# Antibody Fv substitutions against a DUF736 domain-containing protein

The target was a DUF736 domain-containing protein from Alphaproteobacteria.

Target sequence: MANALGYVRETATGFEGNLAMINLAAPIQIERNAEKMVDAQPDYRIFAGEIRTEIGGGWIVKAKSSGREYVSLTLADPNIGPRKVYANLAPVKGKKGRHVILWNPKD

Starting Fv, with heavy chain (HC) and light chain (LC) each numbered sequentially: VH: EVQLVESGGVVVQPGGSLRLSCAASGFTVSNNFMSWVRQAPGKGLEWVSLIVNGTNLTYYADSVKGRFTISRDNSKNSLYLQMSSLRAEDTALYYCASSRAEDDGFFPLGMDVWGKGTTVTVSS VL: DIQMTQSPSSLSASVGDRVTITCQASQVIFHYLNWYQQKPGKAPKLLIYDSDNLQTGVPSRFSGSGSGTDFTFTISSLQPEDIATYYCQQASFSSATFGPGTKVDIK

The two are predicted to dock like this:
């Protein structure tokens, strides 16, 4: 199945949890971007680690087939690797507010 | 049968050090959120520390930060609490507890497995 | 750390009475709150997780509700075996703070 990069739960301001990658384990916060002014800016800002390093952004995307909204993530940081990592927040069935960060190897 | 057994609680002088152990059976420590929770005589429950499922991420209550270290030894299926700079207010029964959710254990659900505790007394 | 409060600190009620205990968090914790029962000389026992989910094997007279910062625990009909101290506990990826407890006695 899809590869999980981490696990998060919904909060009042976004999502919080942990990255649990083979070479990176760190706290992660996916915070709603209250300063968004244009569509190109992310809907969420992503922070990781104790010092809250900004490592990426999230966008609310509408699935073509179902019309359902989901959150698409882009992680771009030297500590993750030389290439951007794409992922989606997928809700965990039967666990209200809980999401898996699912790796999306193709965009 | 799922079980947690704490050991290592003794009487120790203020400023001293002590290591508590918690042996798990019937489940794998590294697959679960593991916590230490303490209870001073006649007082309520106080969360002390946790270690995150499948990682070496550790977190501490403000009252013990910098003095206590939680760790896990997967080869021995055991959890540890290294305590230093002990104070009288650290006197308590120390429980080892696990969040063994009915699912995969990746989320911090309720602590459904507890040991019987081991008593630490900080007294001169 | 998130601070938790409980009210009342103690209560006495008759067998068959409806008992209500409240718990308040110092910041929004969504619905990530658990309730425990502790009898003298015993380890705590999980009763309710995620605010309103009854743990397997727990009698249906126990229930919980609430979200955000305010939570309620109810015993619909107090039984003699319910004499205990009850604790709320917030659950996060980084902490597991308990409330101060509510002691329940029979008159």
């Amino acid at each position: 199945m899809a590869n999980a990069l981490g696990y998060v739960r919904e909060t009042a301001t976004g999502f919080e949890g942990n990255l649990a990658m083979i070479n990176l384990a760190a706290p992660i916060q996916i915070e709603r971007n209250a300063e968004k002014m244009v569509d190109a800016q992310p809907d969420y800002r992503i922070f990781a680690g104790e010092i809250r390093t900004e490592i990426g952004g999230g966008w609310i995307v509408k699935a073509k087939s179902s019309g359902r909204e989901y959150v698409s993530l882009t992680l771009a940081d030297p500590n993750i690797g030389p290439r951007k990592v794409y992922a989606n927040l997928a809700p965990v069935k039967g666990k209200k507010g809980r999401h898996v960060i699912l790796w999306n190897p193709k965009d | 049968e799922v079980q947690l057994v704490e050991s290592g609680g003794v009487v120790v002088q203020p400023g001293g050090s002590l290591r508590l152990s918690c042996a798990a059976s019937g489940f794998t420590v590294s697959n679960n959120f593991m916590s230490w929770v303490r209870q001073a005589p006649g007082k309520g429950l106080e969360w002390v520390s946790l270690i995150v499922n499948g990682t070496n991420l550790t977190y501490y209550a403000d009252s013990v930060k910098g003095r206590f270290t939680i760790s896990r030894d997967n080869s021995k299926n055991s959890l540890y609490l290294q305590m230093s700079s002990l104070r009288a207010e650290d006197t308590a029964l120390y429980y080892c507890a696990s969040s063994r959710a009915e699912d995969d254990g990746f989320f911090p659900l309720g602590m459904d497995v507890w040991g019987k505790g081991t008593t630490v007394t900080v007294s001169s | 750390d998130i601070q938790m409060t409980q009210s009342p600190s103690s209560l006495s009620a008759s067998v068959g009475d409806r008992v209500t205990i409240t718990c308040q968090a110092s910041q929004v914790i969504f619905h990530y709150l658990n309730w425990y029962q502790q009898k003298p000389g015993k380890a705590p026992k999980l009763l309710i997780y995620d605010s309103d989910n009854l743990q397997t094997g727990v009698p249906s007279r126990f229930s919980g509700s609430g979200s955000g910062t305010d939570f309620t625990f109810t015993i619909s009909s107090l039984q003699p075996e319910d004499i205990a101290t009850y604790y709320c506990q917030q659950a996060s990826f980084s902490s597991a703070t308990f409330g101060p407890g509510t002691k329940v006695d029979i008159k």

All structures and effects on binding described here came from computational prediction, not from measurement.

## The heavy-chain loops and their neighbours

The first mutant was HC T55L/F106Y. In CDR-H2, T55 had packed against target A20 and A25, while F106 in CDR-H3 lay against target Y7. This variant was predicted to lose affinity, and the starting design remained the running best. No reliable complex emerged. Leucine adds bulk and tyrosine adds a hydroxyl, and either might have fitted poorly, but their effects could not be separated.

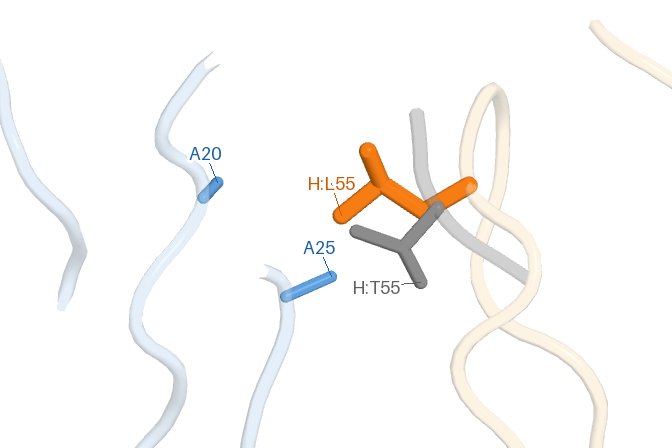
HC T55L beside target A20 and A25, with the old side chain gray, the new one orange and target residues blue. The close-ups each come from a single predicted structure, whose polar contacts are dashed; the text follows the consensus of the predictions, so the two can differ.

HC Y59R replaced a CDR-H2 tyrosine that only grazed target N18 and P27. The binder with Y59R was a far weaker predicted hit than the running best and was dropped. Its placement on the target was uncertain. Such light contacts hardly explained the loss, though the ring may have helped shape the binding surface.

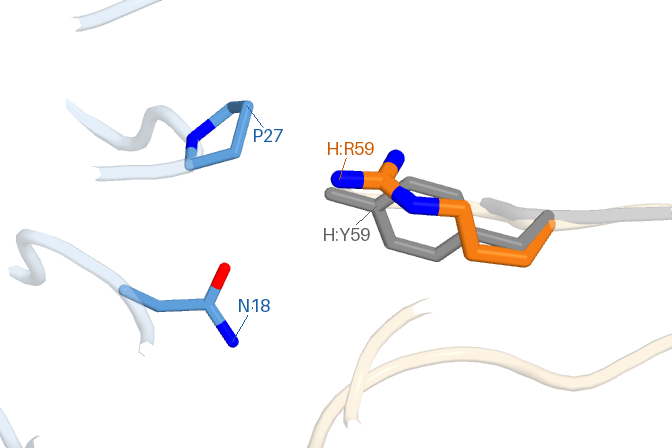
HC Y59R near target N18 and P27, with the variant laid onto the earlier design's pose.

HC F107L/LC Y32H changed two aromatic residues. F107 in CDR-H3 had packed against target Y7, V92 and R98. Y32 in CDR-L1 had rested on target R9 and R98 and hydrogen-bonded to the E10 backbone. Predicted binding strength was far lower than for the running best, so neither substitution was kept. The model found no convincing pose. Both replacements were smaller and may have left the surface around R98 poorly covered.

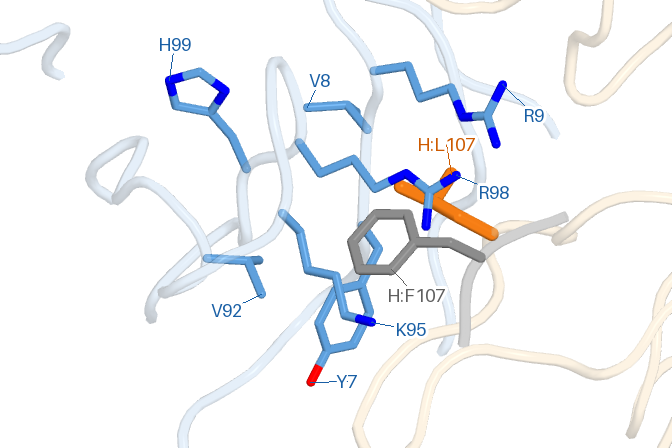
HC F107L with target Y7, V8, R9, V92, K95, R98 and H99.

HC F106E put an acid in place of the ring that touched target Y7. Honestly, this mutant looked like an improvement in the prediction, and it became the running best. Glutamate still packed against Y7, so that contact did not require an aromatic partner. No new salt bridge appeared, but a negative charge plausibly suited a site rich in lysine and arginine.

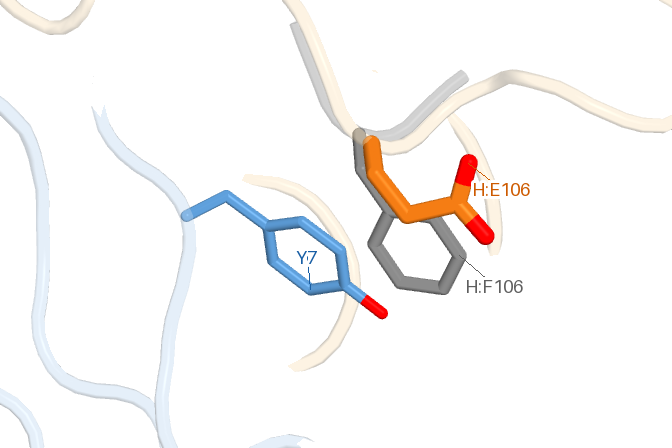
HC F106E beside target Y7.

HC L57I/E106F restored the phenylalanine next to target Y7 and changed a CDR-H2 leucine that had packed on the target strand residues N18, A25 and A26. The model suggested that the pair left affinity far lower than before, and it was discarded. No dependable pose was obtained. The reversion undid the previous gain, and isoleucine's branch close to the backbone may have added a packing problem.

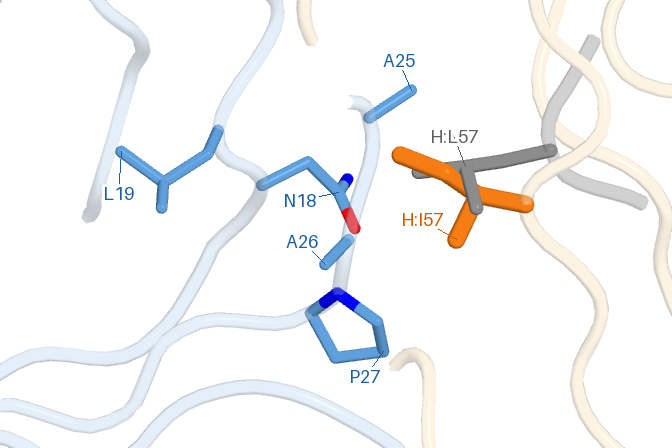
HC L57I with target N18, L19, A25, A26 and P27.

## CDR-L3 and the surface from target R9 to N18

Next came HC S99M/LC A91Y. S99 in CDR-H3 had no consistent target contact, and A91 in CDR-L3 hydrogen-bonded to target R9 through its own backbone. The bottom line was improved predicted binding, and both substitutions entered the running best.

Y91 kept the backbone bond and added a hydrogen bond to target R98, while M99 still had no stable contact. Elsewhere, HC D103 regained a salt bridge to target K95, HC E106 hydrogen-bonded to target Y7, and LC V28 packed on target A12. HC T55 lost touch with target A20. Tyrosine's reach offered a plausible explanation for the gain, but methionine could have helped by supporting CDR-H3.

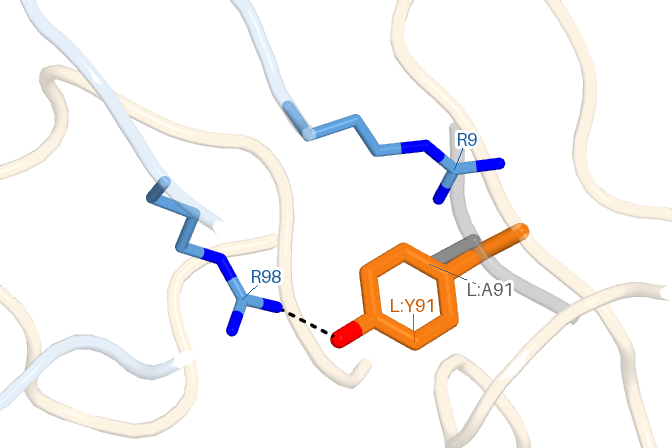
LC A91Y with target R9 and R98.

LC Y32F/F93G removed the hydroxyl from Y32, which lay against target R9 and R98 and bonded to the E10 backbone. It also removed the CDR-L3 side chain that covered target Y7, V8, R9, E16 and G17. The variant was predicted to lose a great deal of affinity and was set aside. Its binding mode was unresolved. Glycine would both empty that patch and loosen the loop, making it the likelier cause, although this pair could not establish that.

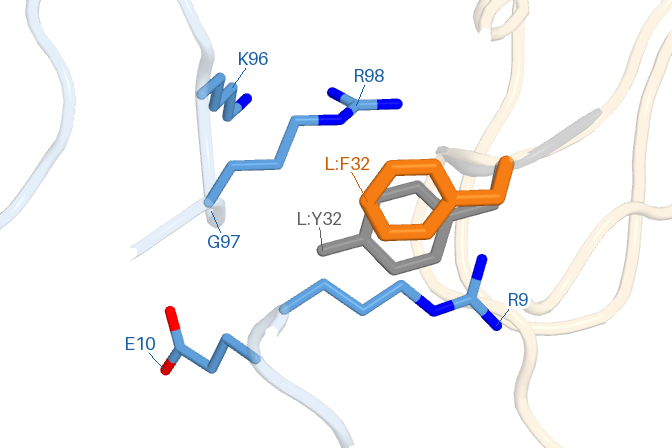
LC Y32F with target R9, E10, K96, G97 and R98, the variant laid onto the earlier design's pose.

HC V52Q/LC F93N introduced amides at a CDR-H2 position that brushed target N18 and at the ring covering target Y7 to R9, E16 and G17. This binder was a much weaker modelled hit than the running best, which stayed unchanged.

Q52 remained marginal, and N93 traded the broad packing for a hydrogen bond to target N18. HC P108 gained a backbone hydrogen bond to target R98, and HC L109 packed on K95 and R98. However, HC Y59 lost a hydrogen bond to N18, and HC D103 and D104 lost their salt bridges to K95. The new contacts apparently did not make up for those lost.

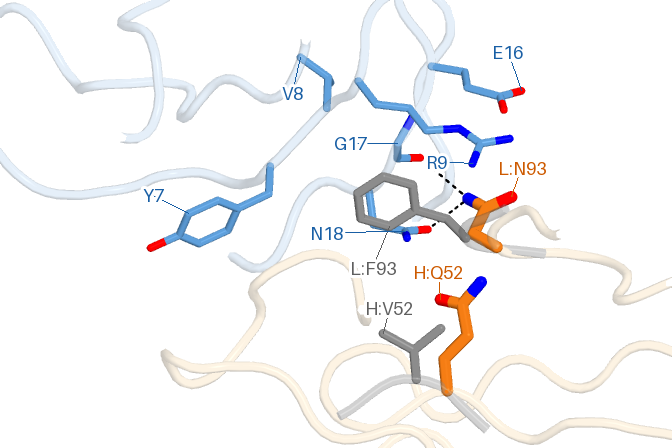
LC F93N and HC V52Q with target Y7, V8, R9, E16, G17 and N18.

LC F93V changed only the ring lying across target Y7 to R9, E16 and G17. Binding strength for this variant was computed to be far below that of the running best, and F93 was retained. Valine reached just E16 and G17. The HC also lost the D103 salt bridge and F107 packing at target K95, along with the E106 hydrogen bond to target Y7. Hydrophobicity alone seemed insufficient here, probably because a broad ring was needed to span the patch.

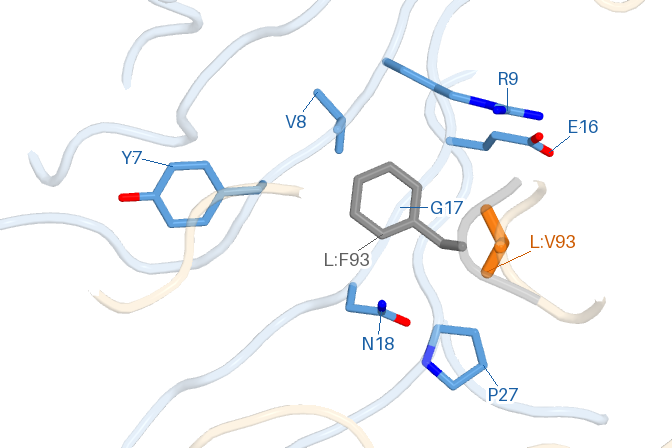
LC F93V with target Y7, V8, R9, E16, G17, N18 and P27.

LC Y32F/Y91F removed two hydroxyls. Besides packing on target R9 and R98, Y32 had hydrogen-bonded to the E10 backbone, while Y91 had bonded to R98 and, through its backbone, to R9. This mutant looked like a large step backward in the prediction and was not carried forward. No trustworthy complex was produced. Losing the Y91 bond to R98, or both hydroxyls together, may have weakened the anchoring around these arginines.

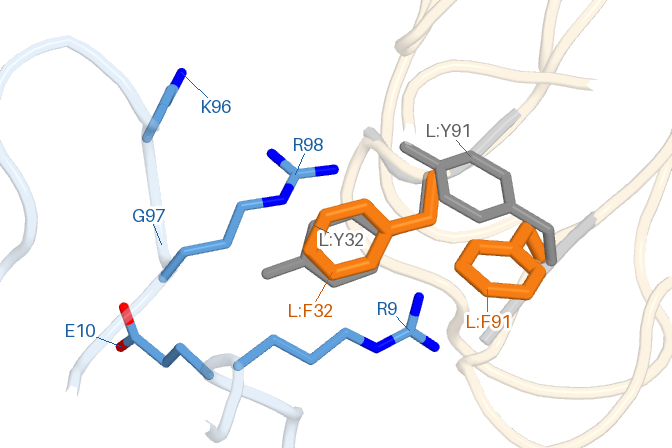
LC Y32F and Y91F with target R9, E10, K96, G97 and R98, the variant laid onto the earlier design's pose.

HC V52K placed a long, charged side chain where valine had just reached target N18. The model suggested that affinity ended up far lower than before, so valine stayed. The mutant could not be placed with confidence. Given the earlier glutamine mutant, a compact nonpolar residue may have been needed to support CDR-H2, though the faint target contact itself explained little.

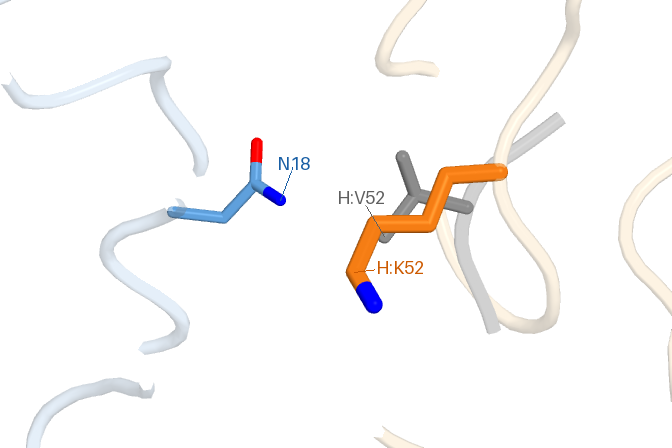
HC V52K near target N18.

## The target loops around T11 and E16

HC A101T/LC F30E combined a CDR-H3 position that had no persistent target contact with a CDR-L1 ring that packed on target E10, T11 and A12. The bottom line was better predicted binding, and this became the running best. T101 likewise made no lasting contact. E30 gave up the packing on E10, kept that on T11 and hydrogen-bonded to the A12 backbone. A polar partner may have suited this loop's available backbone groups, although an indirect contribution from threonine remained possible.

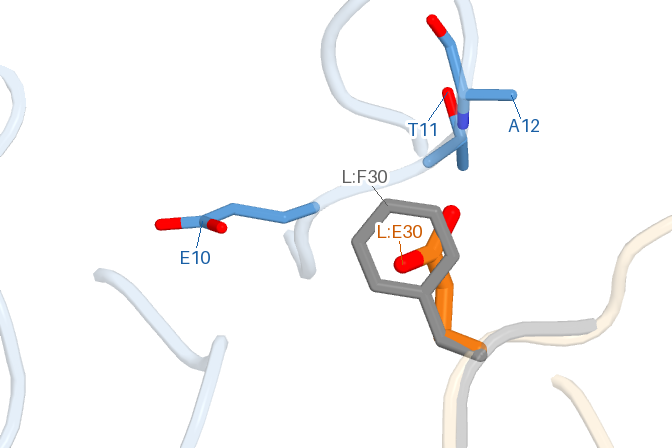
LC F30E with target E10, T11 and A12.

LC S92V altered a CDR-L3 serine at the fringe of target R9 and E16. The variant was predicted to lose much of its affinity and was dropped. Valine touched the same residues just as lightly, but the HC D104 salt bridge to target K95 and the LC Y91 hydrogen bond to target R98 disappeared. Extra bulk between Y91 and F93 may have disturbed how the loop sat.

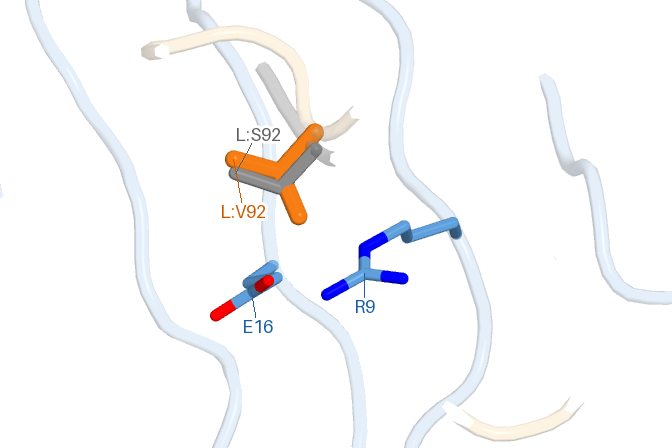
LC S92V near target R9 and E16.

LC E30F/S92Y reversed the glutamate that contacted target T11 and the A12 backbone, and enlarged the serine near target R9 and E16. The resulting binder was a far weaker predicted hit than the running best and was not kept. F30 packed on T11 and A12 without the hydrogen bond, and Y92 gained no substantial contact. HC T55 recovered its packing on target A20, but HC D104 lost its salt bridge to K95 and LC F93 lost its packing on R9. This again fitted a preference for a small residue at 92, though the reversion could also have contributed.

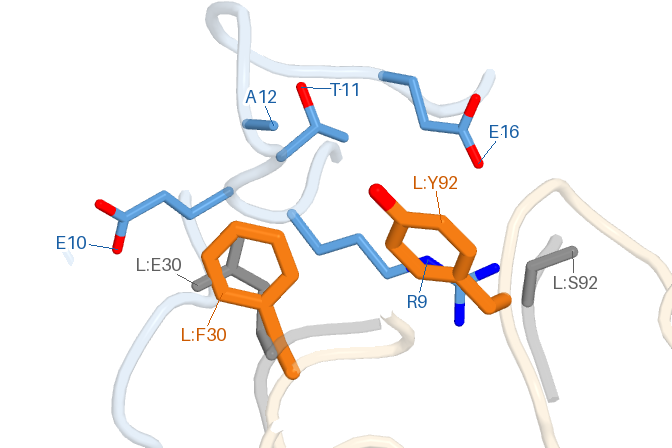
LC S92Y and E30F with target R9, E10, T11, A12 and E16.

## Around target R98 and N18

HC L109D introduced an acid where a CDR-H3 leucine skimmed target R98. Predicted binding strength seemed level with the running best, which was left as it was. Aspartate stayed peripheral and formed no salt bridge, although LC H31 gained a hydrogen bond to R98. Simply placing a negative charge near an arginine did not appear to be enough.

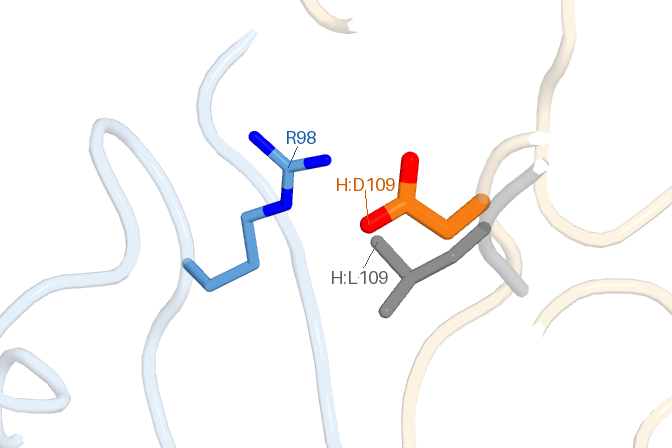
HC L109D near target R98.

LC Y32F was then tested alone, at the tyrosine that packed on target R9 and R98 and bonded to the E10 backbone. Honestly, the mutant looked like a wash in the model, and the running best kept tyrosine. Phenylalanine lost the hydrogen bond but preserved the packing on both arginines, so the ring seemed to matter more than the hydroxyl. This pointed toward F93G and Y91F, or their combination with Y32F, as the cause of the earlier losses, although the background had since changed.

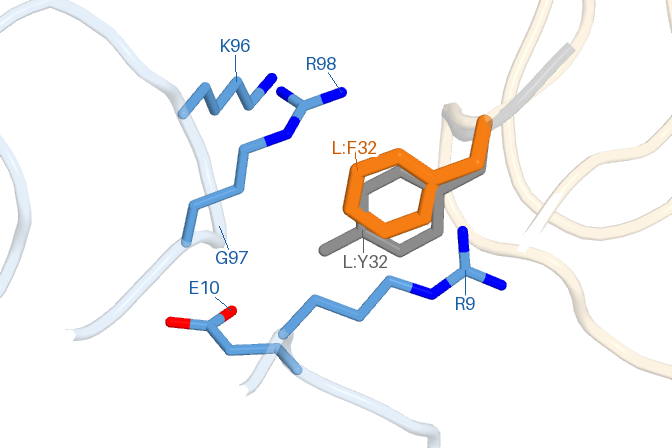
LC Y32F with target R9, E10, K96, G97 and R98.

HC Y59L/LC F93Y replaced the tyrosine grazing target N18 and P27 and added a hydroxyl to the ring on target Y7, V8, R9 and G17. The model suggested that affinity fell far below that of the running best, and neither substitution was adopted. L59 had no consistent target contact. Y93 packed on R9, E16, G17 and N18, leaving Y7 and V8. Either the shifted ring or the loss of Y59 could have been responsible.

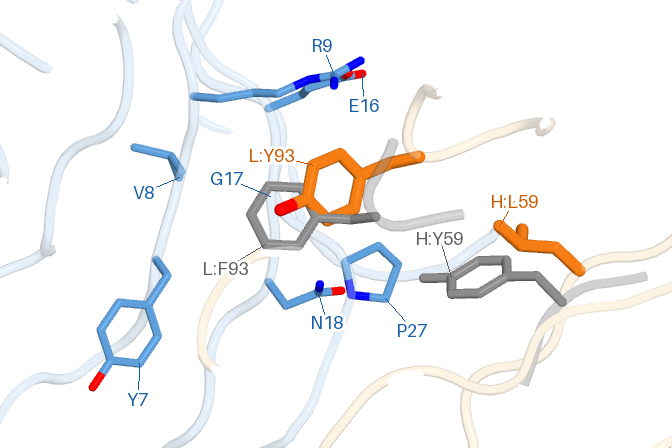
LC F93Y and HC Y59L with target Y7, V8, R9, E16, G17, N18 and P27.

## The complex as a whole

The best design overall carried HC S99M/A101T/F106E and LC F30E/A91Y. It was predicted to bind far better than the starting Fv, with a confidently modelled interface.

Final sequence: VH: EVQLVESGGVVVQPGGSLRLSCAASGFTVSNNFMSWVRQAPGKGLEWVSLIVNGTNLTYYADSVKGRFTISRDNSKNSLYLQMSSLRAEDTALYYCASMRTEDDGEFPLGMDVWGKGTTVTVSS VL: DIQMTQSPSSLSASVGDRVTITCQASQVIEHYLNWYQQKPGKAPKLLIYDSDNLQTGVPSRFSGSGSGTDFTFTISSLQPEDIATYYCQQYSFSSATFGPGTKVDIK

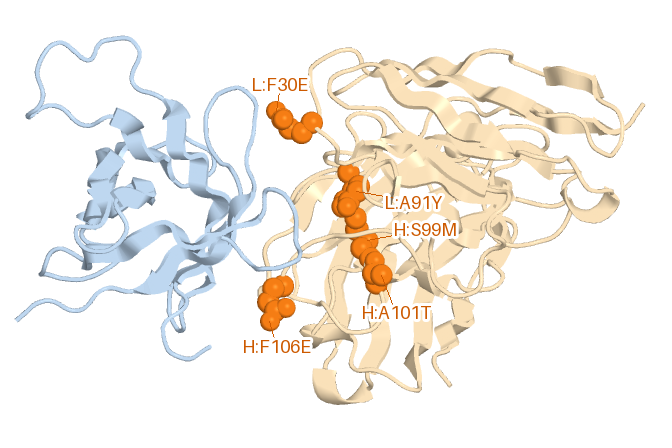
The whole final complex, with the target pale blue, the binder pale orange and side chains that differ from the start shown as orange spheres.

The predictions favored aromatic coverage of the target's strand residues. LC F93 spanned target Y7 to R9 and the loop residue G17, HC F107 packed on Y7, V92 and R98, and LC Y32 lay against R9 and R98, where phenylalanine also served. LC Y91 hydrogen-bonded to both arginines. Nearby, HC T55 packed on target A25, and HC L57 on N18, A25 and A26.

They also favored well-placed acidic and polar groups. HC D104 paired with target K95, LC D50 with R98, and LC H31 bonded to the K96 backbone. Glutamate was preferred to phenylalanine at HC 106 beside target Y7. It also featured in the best design at LC 30, meeting the T11–A12 loop alongside LC V28.

The predictions argued against shrinking LC F93, enlarging LC S92, or placing positive charges at HC 52 and 59. Those last three positions hardly touched the target, yet the models favored keeping their original serine, valine and tyrosine.